The target, the protein component of ribonuclease P from Verrucomicrobiota, posed a problem of mixed chemistry. Its site combined nonpolar side chains on exposed strands with many arginines and lysines. A binder had to cover the greasy surface while leaving those charges either solvated or paired. Nothing here was measured: every structure and every effect on binding was predicted.

Target sequence: MRFGKINRLRLAKDFELVKADSTKADCSAFVFYLRPAPERGFSRLAVVTGRRIGCAVERNRARRIIREIFRKTAPEFETACDIIVFMRRGWEKFDFRALEAKFAKAARRALSQKRDAKI

Starting minibinder: QEEIAEIAQAILELFEKVDEEEKKESEESEDKILELFDKLMDLAREILRALKRSGRSSVSASSSGGSLTVTLTDDGDLIMKFGDWSFDYLPLPQ

The binder began with its second helix lying across the target's sheet, while its fourth strand formed backbone hydrogen bonds with the target's L45, V47 and T49. Each trial made replacements in the running best, initially this starting design.

## Trial 1: Position 92

With L92->N, the starting design was predicted to be outperformed as a binder. In the binder's terminal loop, leucine had rested on the target's F70 and A74 and made a backbone hydrogen bond to S43. Asparagine only grazed R67, but the pose shifted and binder P93 settled against the target's L45 and F70. Proline may thus have taken over the nonpolar role. This variant became the running best.

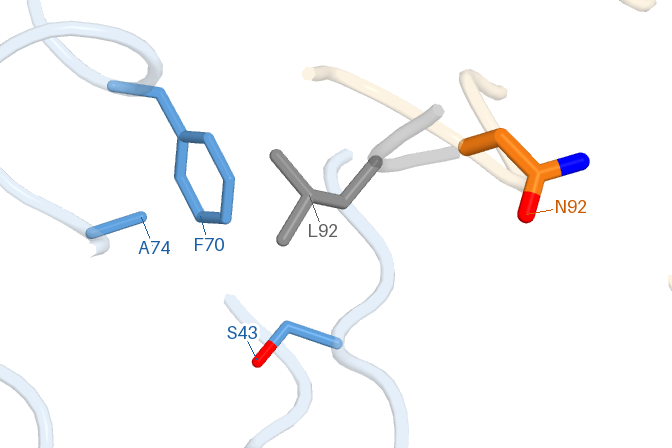
L92->N is shown near target S43, F70 and A74, with the old side chain gray, the new one orange and target residues blue. Each close-up shows one of several predicted models, with close polar atoms joined by dashes; only those that persist from model to model count as bonds in the text.

## Trial 2: Positions 42, 85, 88 and 89

Introducing D42->Y + W85->N + D88->Y + Y89->N greatly impaired predicted binding, and no reliable pose emerged. Helical D42 had paired with the target's R35 and R44. On the fourth strand, D88 had paired with target R63, W85 had covered V48, T49 and G50, and Y89 had lain against R44. Losing both acids and aromatic cover was plausibly costly, though the individual effects were inseparable.

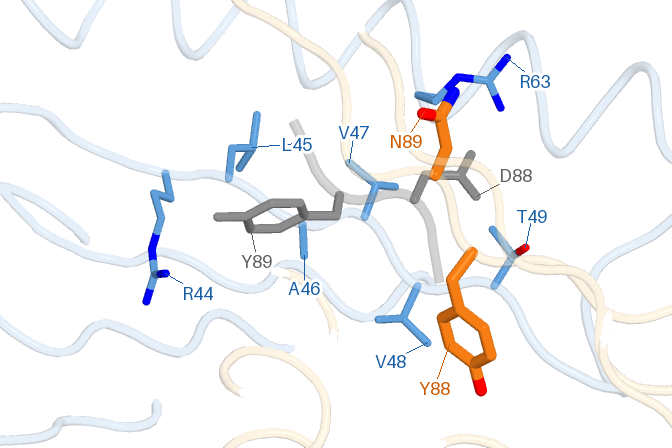
D88->Y and Y89->N are overlaid on the earlier pose, beside target R44 through T49 and R63.

## Trial 3: Position 41

With M41->Y applied, binding was presumably much reduced. Methionine, on the second helix, had touched the target's A46 and I84. Tyrosine also reached R44, L45 and D82 and hydrogen bonded to the backbone of A46 and I83. However, the pose moved, binder P93 left target L45, and binder K81 approached the like-charged R63. The ring apparently gained its contacts at the expense of the wider fit.

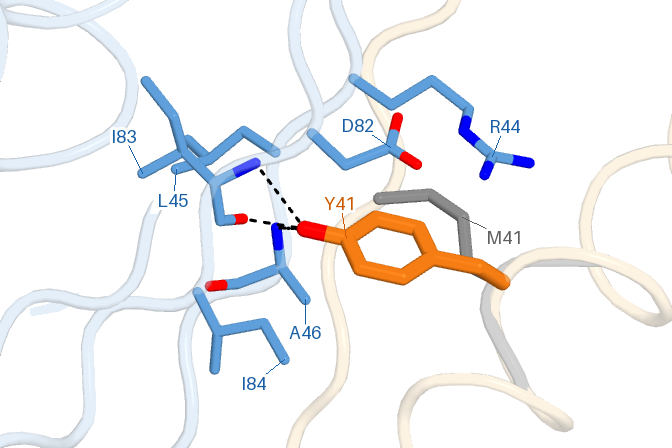
M41->Y is shown among target R44, L45, A46, D82, I83 and I84, with the old binder overlaid on the new pose.

## Trial 4: Position 41

Against M41->W, the running best remained by far the better predicted binder. Tryptophan spread over the target's R44 through A46 and D82 through I84. Despite gains elsewhere, including a salt bridge from binder D77 to target R71, the helix lost contacts: D31 and L34 left target K24, and D38 no longer lay against Y33. As with tyrosine, a rigid ring seemed harder to accommodate than flexible methionine.

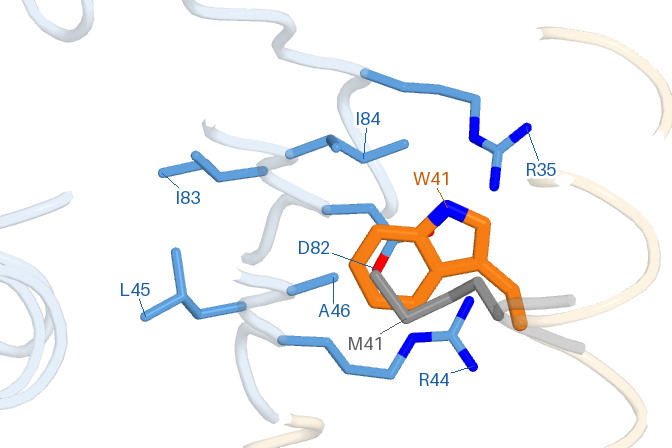
M41->W is shown with target R35, R44, L45, A46, D82, I83 and I84.

## Trial 5: Positions 41, 86, 87 and 89

The combination M41->F + S86->L + F87->M + Y89->F severely weakened predicted binding and left the pose unresolved. Binder S86 had paired through its backbone with target T49, F87 had covered A46 and V48, and Y89 had hydrogen bonded to R44, which phenylalanine's side chain could not do. Another ring at position 41 was a reasonable suspect, but this trial did not isolate it.

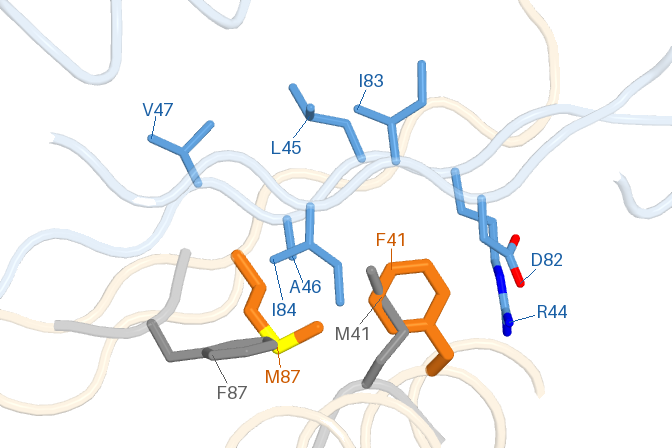
M41->F and F87->M are shown with target R44 through V47 and D82 through I84.

## Trial 6: Positions 34, 35, 38 and 90

Under L34->T + E35->D + D38->H + L90->S, predicted binding declined. On the helix, T34 touched target Y33 instead of K24 and F86, and D35 merely brushed V18 and K19. H38 hydrogen bonded to target S22 but gave up aspartate's salt bridge to R35. On the strand, S90 kept the backbone bond to target L45 while losing leucine's contacts with L45, R63 and R67. Reduced nonpolar cover and weaker charge pairing may both have mattered.

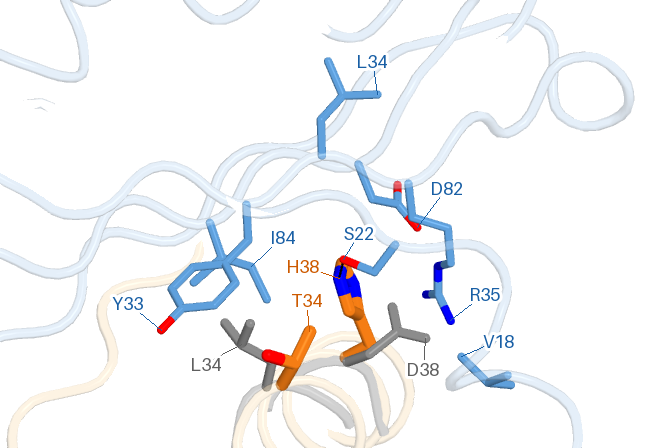
D38->H and L34->T are shown near target V18, S22, Y33, L34, R35, D82 and I84, with the old binder overlaid on the new pose.

## Trial 7: Position 87

After F87->Q, the running best was still expected to bind far better, and the variant had no dependable placement. Phenylalanine had projected from the fourth strand onto the target's A46 and V48. Those side chains offered no hydrogen-bonding partners, so a polar amide was probably a poor substitute for the ring.

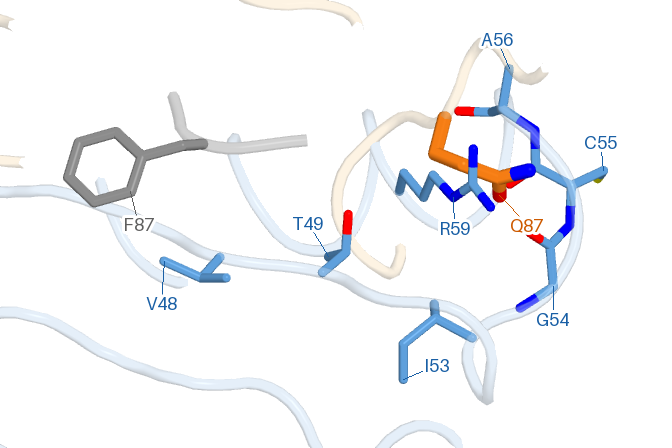
F87->Q is overlaid on the earlier pose, with target V48, T49, I53, G54, C55, A56 and R59.

## Trial 8: Position 90

When introduced, L90->K sharply impaired modelled binding, leaving no convincing complex. Leucine had sat against the target's L45, R63 and R67. Arginine has a hydrocarbon stem that can support a nonpolar neighbour, whereas lysine would have brought another positive charge. Like serine earlier, it probably replaced leucine's packing poorly, with repulsion as an added cost.

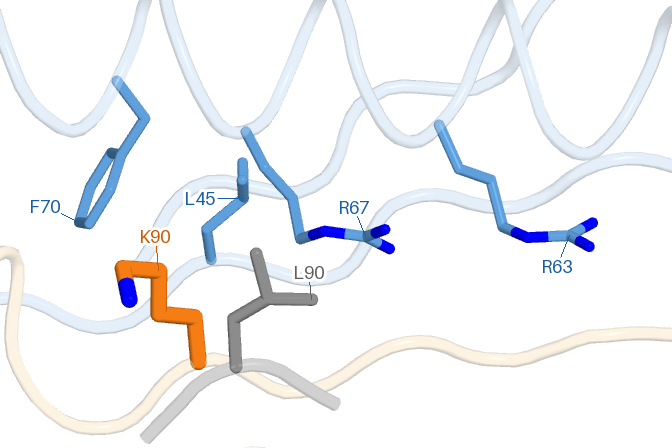
L90->K is shown with target L45, R63, R67 and F70.

## Trial 9: Position 87

With F87->I in place, predicted binding fell steeply and the pose became uncertain. Isoleucine was nonpolar and well suited to a strand, but shorter and branched close to the backbone. Together with the glutamine result, this suggested that covering the target's A46 and V48 depended on phenylalanine's reach and flat shape as well as its hydrophobicity.

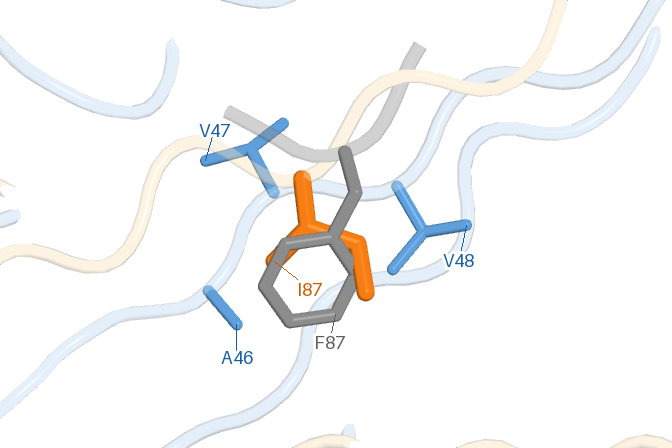
F87->I is shown with target A46, V47 and V48.

## Trial 10: Position 92

With N92->W, the running best kept a wide predicted lead, and the variant could not be placed reliably. Asparagine had hardly touched the target's R67, so lost contacts explained little. Since it had also outperformed leucine, the loop may have favored a small polar residue that left room for binder P93 to meet target F70.

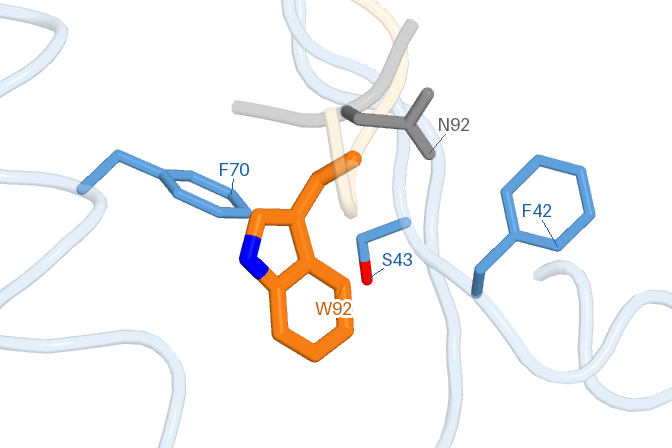
N92->W is overlaid on the earlier pose, near target F42, S43 and F70.

## Trial 11: Position 34

Introducing L34->D greatly weakened predicted binding and yielded no trustworthy pose. This helical leucine had leaned on the target's K24 and F86. An acid near lysine might have seemed attractive, but aspartate removed nonpolar surface, put a charge near an aromatic ring and was less suited to a helix. Any of these costs could have outweighed a salt bridge.

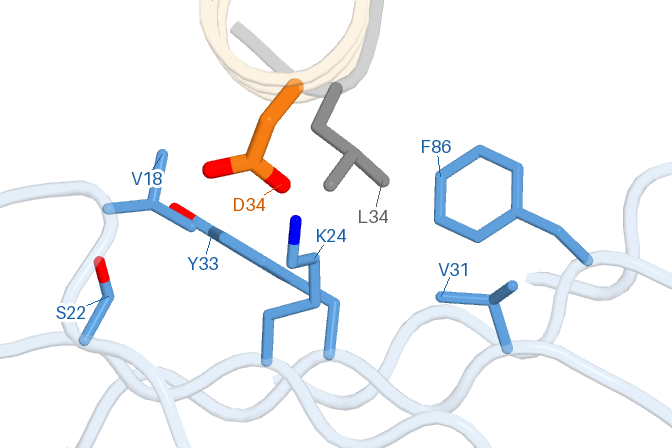
L34->D is overlaid on the earlier pose, with target V18, S22, K24, V31, Y33 and F86.

## Trial 12: Positions 19, 22, 79 and 87

With D19->F + E22->D + I79->V + F87->Y applied, binding was presumably far weaker, and no clear pose remained. On the first helix, D19 and E22 had formed salt bridges with the target's R51; one acid was now gone and the other shorter. Valine trimmed a third-strand contact with target R63, and tyrosine added a hydroxyl to the ring covering A46 and V48. No single replacement could be blamed.

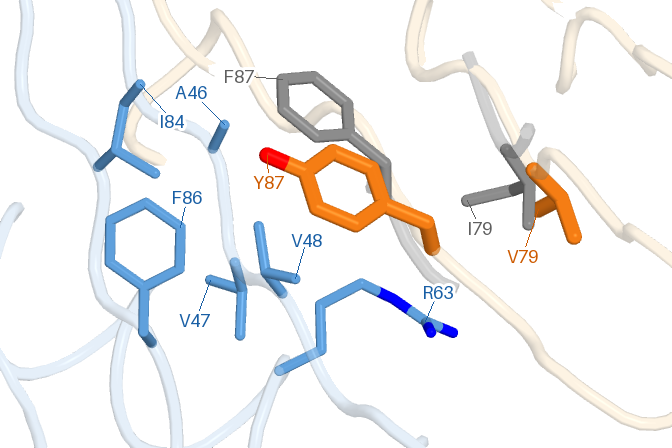
F87->Y and I79->V are overlaid on the earlier pose, with target A46, V47, V48, R63, I84 and F86.

## Trial 13: Positions 22, 34, 88 and 89

Against E22->L + L34->F + D88->E + Y89->R, the running best was predicted to bind much better, and the variant's placement was unresolved. Leucine removed an acid paired with target R51, phenylalanine added bulk beside K24 and F86, and glutamate lengthened the partner of R63. Arginine put a positive charge where tyrosine had met target R44. Repulsion there was one possible cause among several.

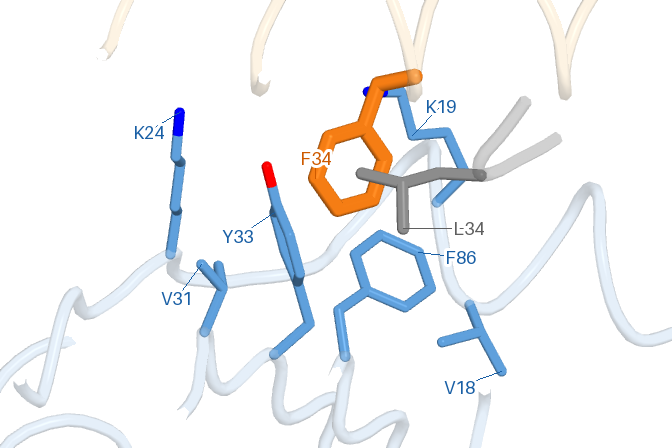
L34->F is shown with target V18, K19, K24, V31, Y33 and F86.

## Trial 14: Positions 17, 24, 45 and 82

Together, K17->R + K24->E + R45->T + F82->Y improved predicted binding. Binder positions 17, 24 and 82 had no consistent target contact before or after. On the second helix, R45 had sat near the target's like-charged R44, and threonine hydrogen bonded to it instead. Binder E30 also gained a salt bridge to target K24, and D88 packed against V47. Relief of repulsion was a plausible explanation, although R45->T was never tried alone. All four replacements entered the running best.

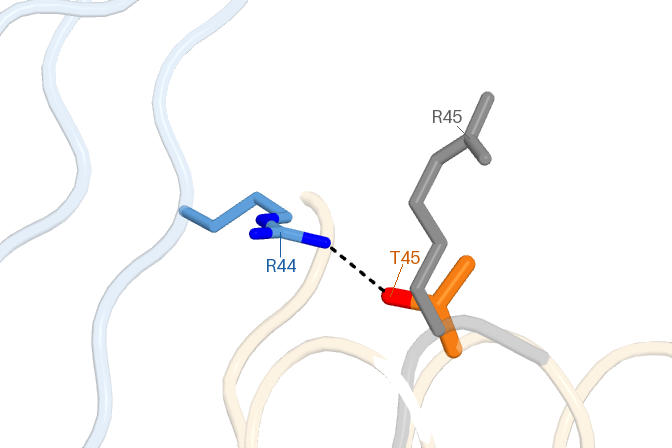
R45->T is shown beside target R44.

## Trial 15: Positions 37, 86, 87 and 90

With F37->I + S86->T + F87->M + L90->T applied, binding was presumably reduced. Helical I37 retained the target's V48 and F86 and added I84. On the strand, T86 added a contact with R63, and M87 still covered A46 and V48. T90 kept its backbone bond but lost the packing against L45, R63 and R67. The pose shifted, separating binder I79 from target R63. The loss at position 90 echoed the serine variant, though neither was tested alone.

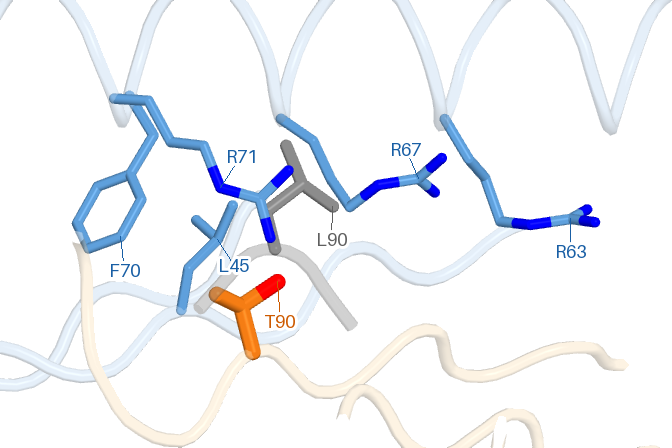
L90->T is shown with target L45, R63, R67, F70 and R71.

## Trial 16: Positions 34, 37, 87 and 89

With L34->M + F37->V + F87->Y + Y89->W, the running best stayed far ahead in predicted binding, and the variant lacked a credible pose. Binder L34 had contacted target K24 and Y33, F37 had covered V48 and F86, F87 had covered A46 and V48, and Y89 had rested on R44. Reshaping all these side chains may have spoiled the fit, particularly around V48, where both phenylalanines met.

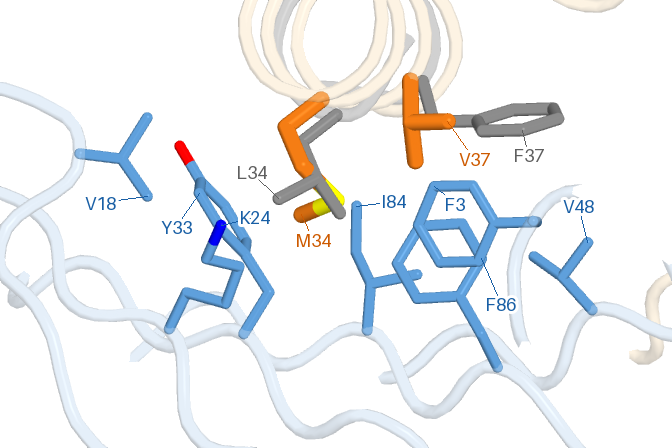
L34->M and F37->V are overlaid on the earlier pose, with target F3, V18, K24, Y33, V48, I84 and F86.

## What the predictions favored

The best design overall came from trial 14 and carried K17->R + K24->E + R45->T + F82->Y + L92->N. It had a confidently modelled interface and was predicted to bind far better than the start.

Final sequence: QEEIAEIAQAILELFERVDEEEKEESEESEDKILELFDKLMDLATEILRALKRSGRSSVSASSSGGSLTVTLTDDGDLIMKYGDWSFDYLPNPQ

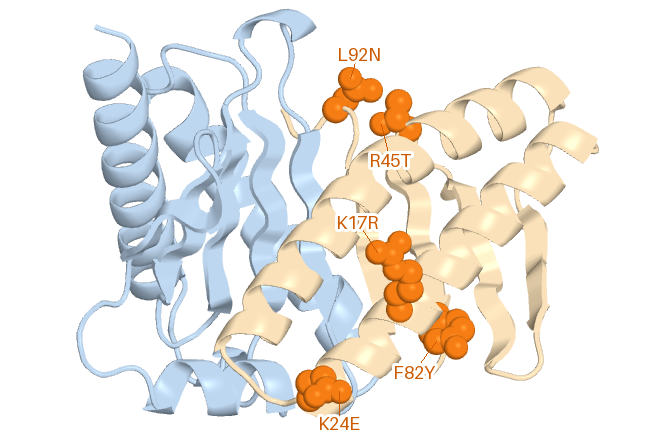
The final complex is shown with the target pale blue, the binder pale orange and side chains differing from the start as orange spheres.

The predictions favored a binder strand paired with the target's L45, V47 and T49, supported by closely fitted nonpolar side chains. These were phenylalanine at binder position 87 over A46 and V48, leucine at 90 against L45 and the arginine stems, flexible methionine at 41 over A46 and I84, and leucine at 34 beside K24 and Y33. Binder F37 and W85 added cover at V48, though neither was tested alone.

Around this core, the favored design offered acids to the target's positive charges: E30 and D31 to K24, D38 to R35, D42 to R44, D77 to R63 and R67, and D88 to R63. Neutral threonine at 45 suited target R44, while asparagine at 92 accompanied the packing of P93 on target F70.

The predictions argued against large rings at binder positions 41 and 92, polar or charged side chains at 34 and 90, glutamine or isoleucine at 87, and, more tentatively, positive charge facing the target's R44.